Nanobody design against Ferroplasma acylphosphatase

A phenylalanine on a β-strand is the only aromatic residue at this site on Ferroplasma acylphosphatase. It lies beside a helix that mixes acidic, nonpolar and basic side chains. Every structure and effect on binding described here comes from computation, with nothing measured experimentally.

Target sequence: MSTVKFVFHGTVQGIGFRAHVKKKAMELGIKGWVKNNQDGSVSAVFSGDEEMISIMDGYCRKIPLAELSSVESMPADDANFDSFEIIRD

Starting nanobody (VHH): QVQLQESGGGLVQPGGSLRLSCAASGFNINRVWINWVRQAPGEGREWVSSILSVADLIYYADSVKGRFTIARDNVKNTLYLLMDSLKSDDTAVYYCARSIYASRDDVRYLSSWGQGTQVTVSS

In silico complex, binder last:
């Protein structure tokens, strides 16, 4: 089990990106969260099986209407996530 | 159980071609990121290419774009790095390595390194 944080830059807000992410994460058994940032990017934390996180990364890069300019990826500290949630502020 | 084994290196003249193999055991090579990385003598490791086959995502470093191509053999659980128009600057030990995410700019988080395969381009 691993936990990875991603920041997706580009055209990623206002296109249903977070909803696509949550649906796929639930299908893959991934826990964590996804959130719109004030700078227009989307942050996500994926906790789960490494193969499923790899598939999730690939899925995010092909979400309809998204146009990614860059993706930041980094290991994150493990936490006990019960679910996958959209964080709304 | 997760293992990657590189092969296919050798000595070649400038302008020549080689095909490197990256064979996986213990997992499906198509369902994870696989990265080609090279290390020249006395140098740090340099990212070359990455693929996530199930998503049909392939990336190349600018230094090899147009000359190197990743090919797949799903029956053999093997990826190939097809190297054309080789230059002396391509001389290095070539590794394939697994990662959780695309690691174009950060080879520190790669795993399952083999011993590598030597490519020597003799001028």
């Amino acid at each position: 089990m691993s936990t990875v944080k991603f920041v997706f830059h580009g055209t990623v807000q206002g296109i249903g990106f977070r909803a696509h992410v949550k649906k796929k994460a639930m299908e893959l058994g991934i826990k964590g969260w996804v959130k719109n940032n004030q700078d227009g990017s989307v942050s996500a934390v994926f906790s789960g099986d490494e193969e499923m996180i790899s598939i999730m990364d690939g899925y995010c890069r092909k979400i309809p209407l998204a146009e990614l300019s860059s993706v930041e990826s980094m290991p994150a500290d493990d936490a006990n996530f019960d679910s996958f949630e959209i964080i709304r502020d | 159980q997760v293992q990657l084994q590189e092969s296919g290196g050798g000595l070649v003249q400038p302008g020549g071609s080689l095909r490197l193999s990256c064979a996986a055991s213990g997992f499906n090579i198509n369902r994870v990121w696989i990265n080609w990385v090279r290390q020249a003598p006395g140098e740090g490791r340099e990212w070359v290419s990455s693929i996530l086959s199930v998503a049909d995502l392939i990336y190349y470093a600018d230094s090899v774009k147009g000359r190197f191509t990743i090919a797949r053999d799903n029956v053999k659980n093997t990826l190939y790095l097809l190297m054309d128009s080789l230059k002396s600057d391509d001389t290095a030990v070539y590794y394939c390595a697994r990662s959780i995410y695309a690691s174009r700019d950060d080879v520190r988080y790669l795993s399952s390194w083999g011993q590598g395969t030597q490519v020597t381009v003799s001028s």

Numbering runs sequentially along each chain and follows no antibody scheme. At the start, the binder's CDR1 and CDR2 loops lie along the target helix from Glu51 to Lys62, while CDR3 spans the helix and the neighboring strands. Each variant is built on and compared with the baseline, meaning the best design so far.

1. Y101T replaces a CDR3 tyrosine that rests against target Val4, Phe6 and Ser73. Predicted affinity decreases. Threonine keeps Phe6 and hydrogen-bonds to Ser73 but no longer reaches Val4, and binder Trp33 loses target Ser54. The new bond probably cannot make up for the ring's coverage of the strands.

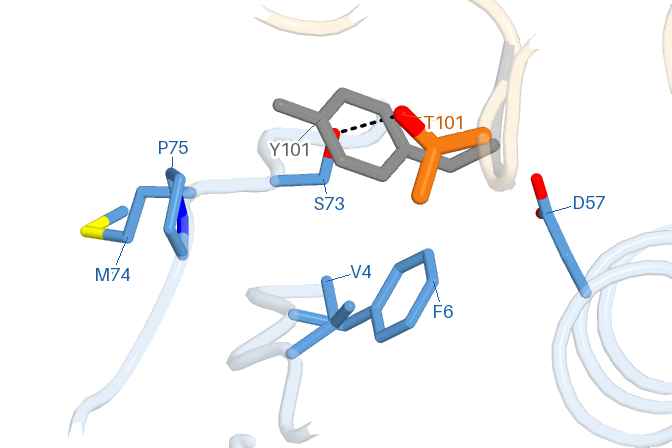
Y101T near target Val4, Phe6 and Ser73, with the old side chain gray, the new one orange and target residues blue. The close-ups each come from a single predicted structure, whose polar contacts are dashed; the description keeps to bonds found in a majority of the models.

2. D56S/D106N removes two negative charges: Asp56 in CDR2 grazes target Lys62, and Asp106 in CDR3 has no lasting contact. The modelled interface deteriorates. The contacts are unchanged and do not explain this, though weaker long-range attraction to Lys62 is possible.

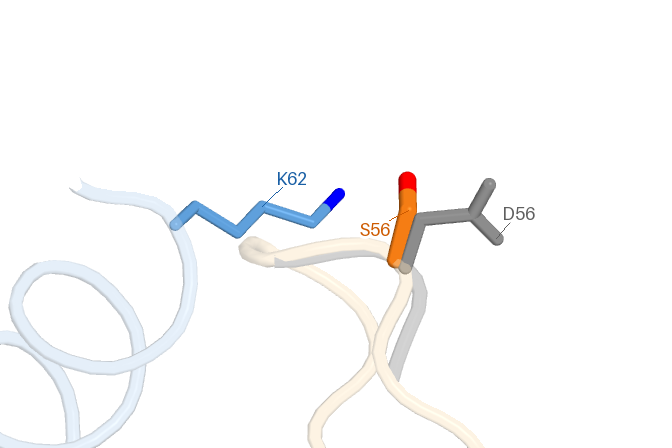
D56S beside target Lys62.

3. V32Y/L57S enlarges a CDR1 valine that touches target Glu51 and shortens a CDR2 leucine lying across target Gly58, Arg61 and Lys62. The pair is predicted to diminish binding sharply. No reliable binding pose emerges. Losing leucine's cover over the glycine is a plausible cause, but the tyrosine may contribute.

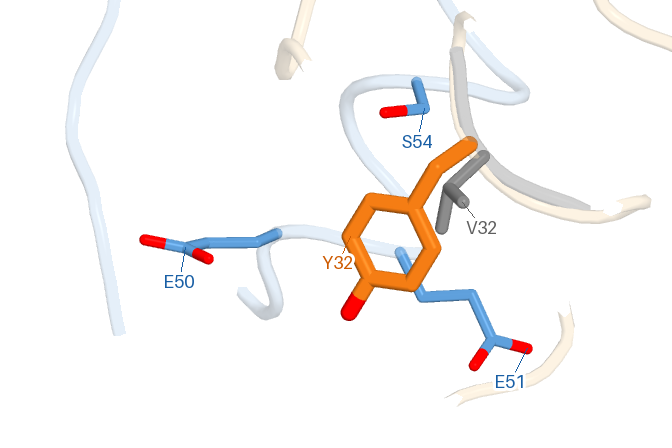
V32Y with target Glu50, Glu51 and Ser54.

4. S103V changes a CDR3 serine that makes no consistent contact with the target. The predicted effect is positive, and Val103 enters the baseline. Valine makes no consistent contact either, so the cause is unclear; its branched side chain might steady the loop.

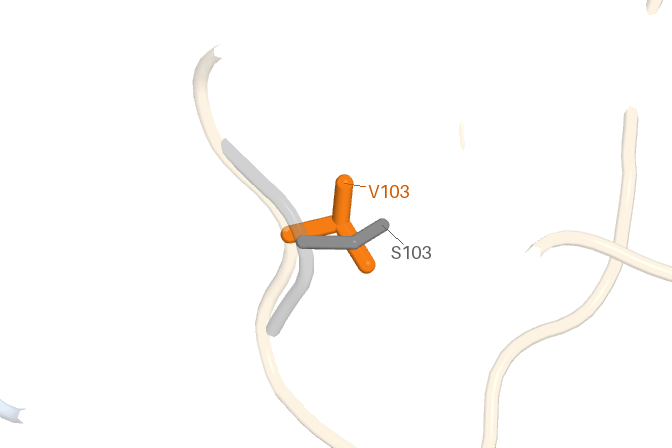
S103V, with no target residue near enough to be drawn.

5. W33N/Y59D replaces the CDR1 tryptophan, which lies against target Ser54 and Asp57 and hydrogen-bonds to the latter, and a CDR2 tyrosine that brushes target Arg61. Predicted affinity decreases greatly, and the binder cannot be placed with confidence. Loss of the indole's packing may be responsible, although the two substitutions are not separated.

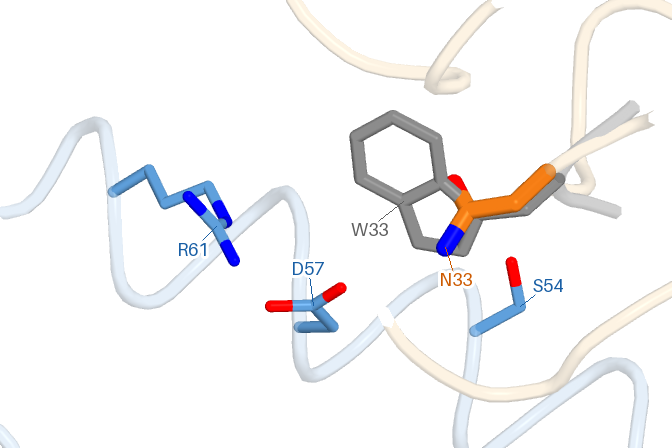
W33N with target Ser54, Asp57 and Arg61.

6. Y59A/A102N trims the same tyrosine near target Arg61 and changes a CDR3 alanine whose backbone hydrogen-bonds to target Asp57. The variant is computed to be strongly unfavorable. Asn102 keeps the backbone bond, but Ala59 has no stable contact and binder Trp33 stops packing against Asp57. Tyr59 may therefore help position the tryptophan, though asparagine could also be the disturbance.

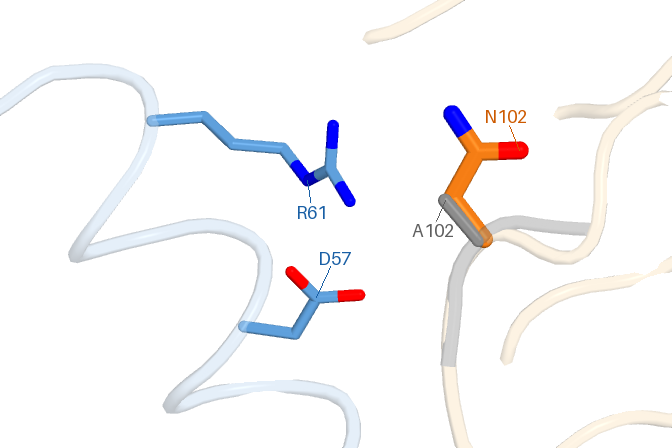
A102N beside target Asp57 and Arg61.

7. D56S/D106N returns, now on the baseline containing Val103, where Asp56 still skims target Lys62 and Asp106 has no regular partner. This time the predicted effect is strongly negative. The new side chains gain no contacts, and binder Ile100 loses target Val4, which suggests an indirect shift in CDR3.

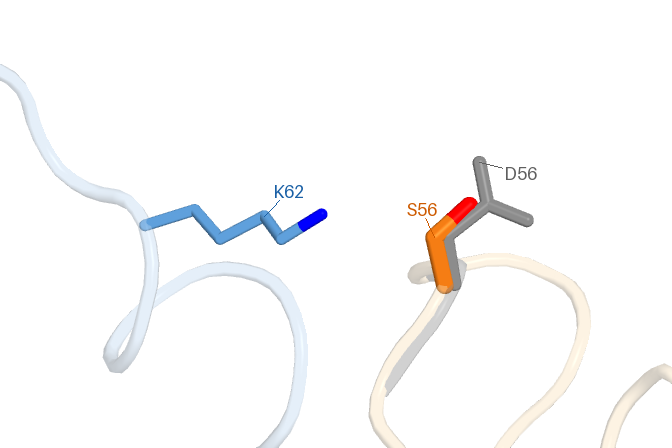
D56S shown with target Lys62.

8. R31Q/Y101R changes the CDR1 arginine that forms a salt bridge with target Glu51, along with the tyrosine on target Val4, Phe6 and Ser73. The modelled interface deteriorates severely, leaving no dependable pose. A charge on that largely nonpolar patch is probably costly, and neutral glutamine cannot preserve the salt bridge.

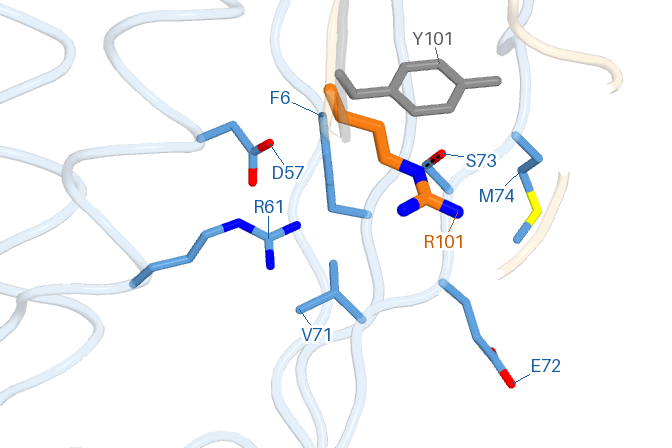
Y101R among target Phe6, Asp57, Arg61 and Ser73.

9. I100V/A102F alters two CDR3 residues. Ile100 contacts target Val4, Glu50 and Ile53 and makes a backbone hydrogen bond to Ser54, while Ala102 makes one to target Asp57. The pair is predicted to boost binding, and both substitutions are kept. Val100 gives up Val4 but adds a backbone-to-backbone bond with Ser54. Phe102 retains its bond and leans on target Arg61, and binder Tyr101 gains contact with Asp57. An aromatic ring suits an arginine neighbor, but either substitution could supply the gain.

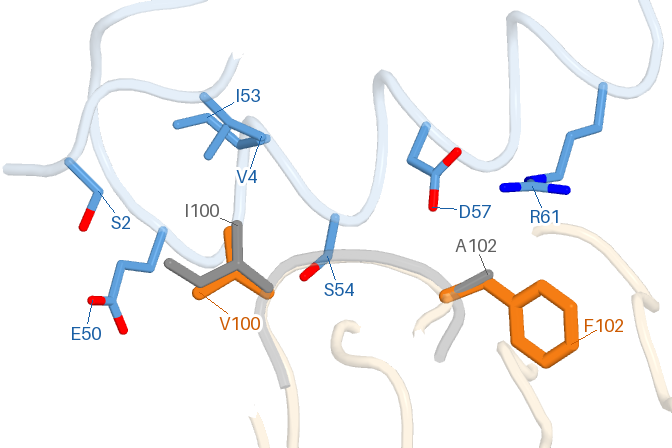
I100V/A102F with target Val4, Glu50, Ile53, Ser54, Asp57 and Arg61.

10. A55S adds a hydroxyl to a CDR2 alanine that sits on target Gly58 and hydrogen-bonds through its backbone to Lys62. Predicted affinity is essentially unchanged, so alanine stays. Serine makes the same contacts, and its hydroxyl apparently fits without adding anything.

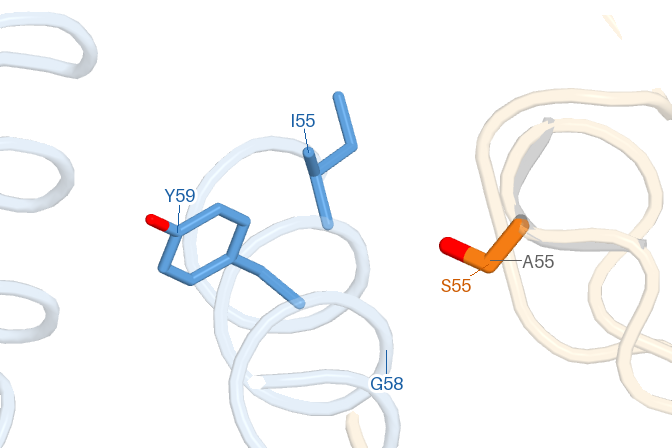
A55S near target Ile55, Gly58 and Tyr59.

11. R31Y/S99A replaces the arginine paired with target Glu51 and a CDR3 serine in marginal contact with target Ser54. The predicted effect is about neutral, and the baseline stands. Tyr31 lies against Glu51 without a salt bridge. Binder Trp33 trades target Ser54 for Arg61, and Phe102 gains a backbone bond to target Ser73. Meanwhile Val100 loses its backbone-to-backbone bond and Tyr101 leaves target Asp57. These gains and losses may cancel.

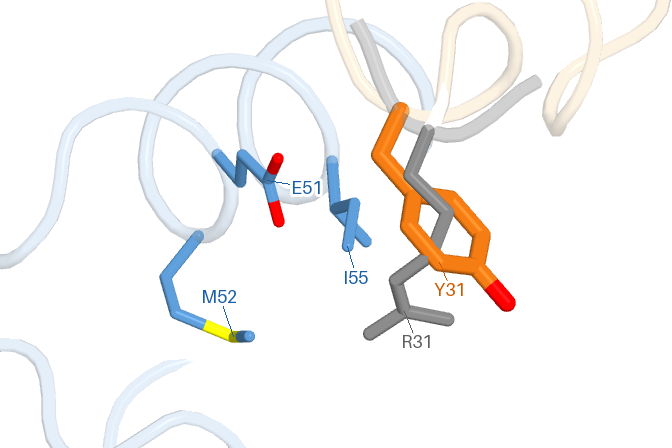
R31Y with target Glu51, Met52 and Ile55.

12. V32F/D105G enlarges the valine on target Glu51 and removes a CDR3 aspartate with no persistent contact. The modelled interface improves, and both substitutions join the baseline. Phe32 covers target Glu50 as well as Glu51. Binder Arg31 gains a backbone bond to target Ser54, although Trp33 and Leu52 lose their packing there and Val100 its backbone-to-backbone bond. Target Arg61 gains packing from Trp33 and a backbone bond from Phe102. The ring plausibly suits the glutamates' nonpolar stems, but Gly105 could also help by relaxing the loop.

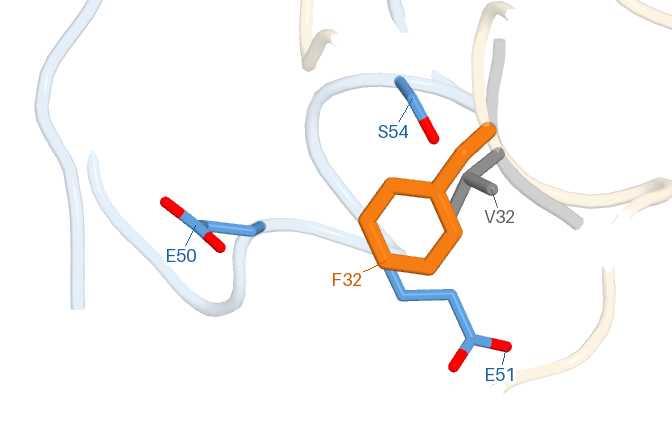
V32F with target Glu50, Glu51 and Ser54.

13. Y101I/V103T changes the tyrosine, now against target Val4, Phe6, Ser73 and Met74, and the valine, which now reaches Ser73. The variant is computed to be unfavorable. Ile101 misses Met74, Thr103 has no stable contact, and several backbone bonds rearrange. Reduced coverage of the strands is a likely cause.

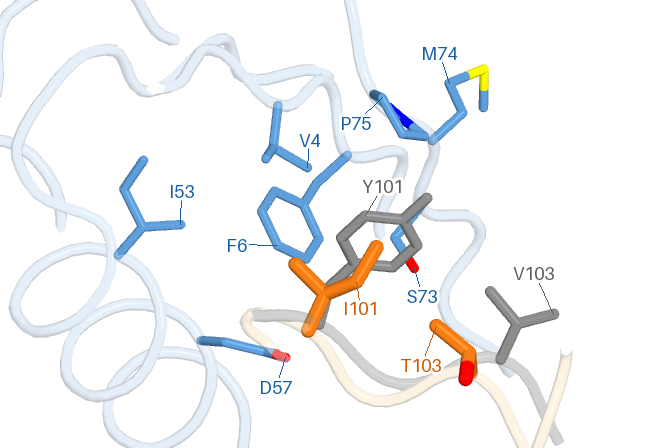
Y101I/V103T near target Val4, Phe6, Ser73 and Met74.

14. W33R/Y101V replaces the tryptophan on target Asp57 and Arg61 and the tyrosine covering the target strands. Predicted affinity decreases steeply, and the model settles on no trustworthy pose. Removing two aromatic rings probably costs too much packing, and Arg33 may also repel target Arg61.

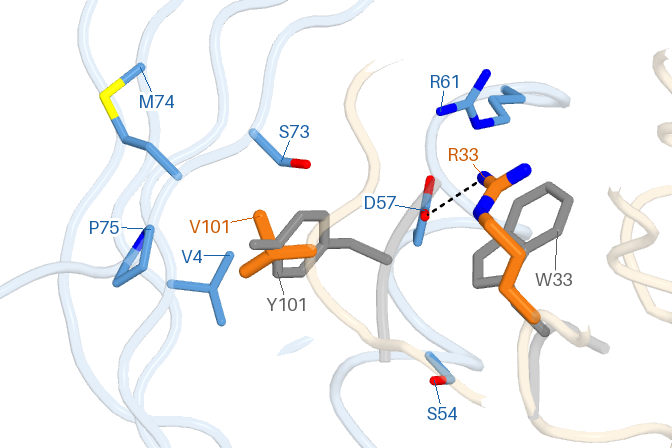
W33R/Y101V with target Val4, Asp57, Arg61 and Ser73.

15. L57R/F102P changes the leucine across target Gly58, Arg61 and Lys62 and the phenylalanine whose backbone bonds to target Arg61 and Ser73. The pair is predicted to diminish binding greatly. With the pose uncertain, only chemistry suggests reasons: arginine would face two positive charges, and proline removes a backbone NH and constrains the loop.

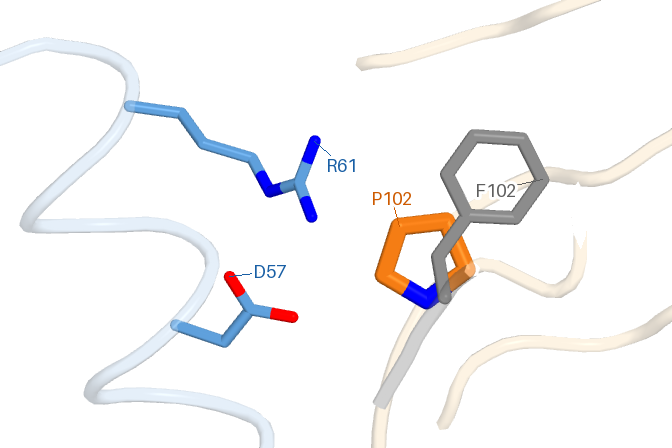
F102P laid onto the earlier design's pose, with target Asp57 and Arg61.

16. L57E/Y101N puts an acid in place of that leucine on the target helix and an amide in place of the tyrosine on the strands. The predicted effect is negative. Glu57 forms a salt bridge with target Lys62 but leaves Gly58, while Asn101 hydrogen-bonds to target Ser73 but leaves Met74. Binder Phe102 adds contacts with target Asp57 and Arg61, and Val103 with target Glu72. The new interactions apparently do not repay the lost packing.

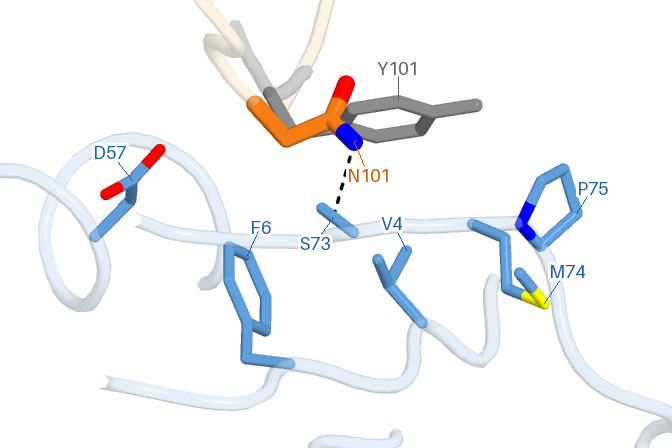
Y101N near target Val4, Phe6, Ser73 and Met74.

The best design is variant 12, which carries V32F/I100V/A102F/S103V/D105G. Its predicted binding is far better than that of the starting nanobody, and its interface is modelled with confidence.

Final sequence: QVQLQESGGGLVQPGGSLRLSCAASGFNINRFWINWVRQAPGEGREWVSSILSVADLIYYADSVKGRFTIARDNVKNTLYLLMDSLKSDDTAVYYCARSVYFVRGDVRYLSSWGQGTQVTVSS

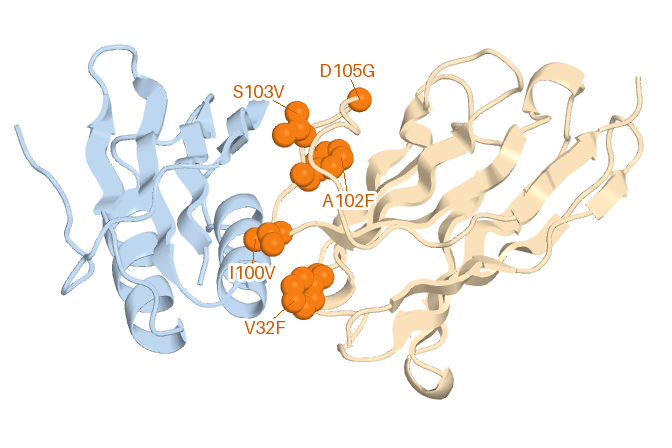
The final complex, with the target pale blue, the binder pale orange and side chains that differ from the start as orange spheres.

The predictions favor broad aromatic and nonpolar coverage of this site, despite its many charges. The clearest case is binder Tyr101 over target Val4, Phe6, Ser73 and Met74: every variant replacing it fares worse, though only threonine is tested alone. Along the target helix, the models favor Trp33 at Asp57 and Arg61, Leu57 across Gly58, Arg61 and Lys62, and a small residue at binder position 55. Phe32, Val100 and Phe102 are favored as parts of paired substitutions, and Val103 on its own. Binder Arg31 and Arg98 form salt bridges with target Glu51 and Glu50, respectively, although the first appears replaceable.

The predictions argue against trading packing for polar or charged groups at binder positions 33, 57 and 101. They also caution against proline or asparagine at 102, replacing binder Tyr59, and neutralizing Asp56 and Asp106 together. Most of these cautions rest on paired substitutions, so the contribution of each position remains uncertain.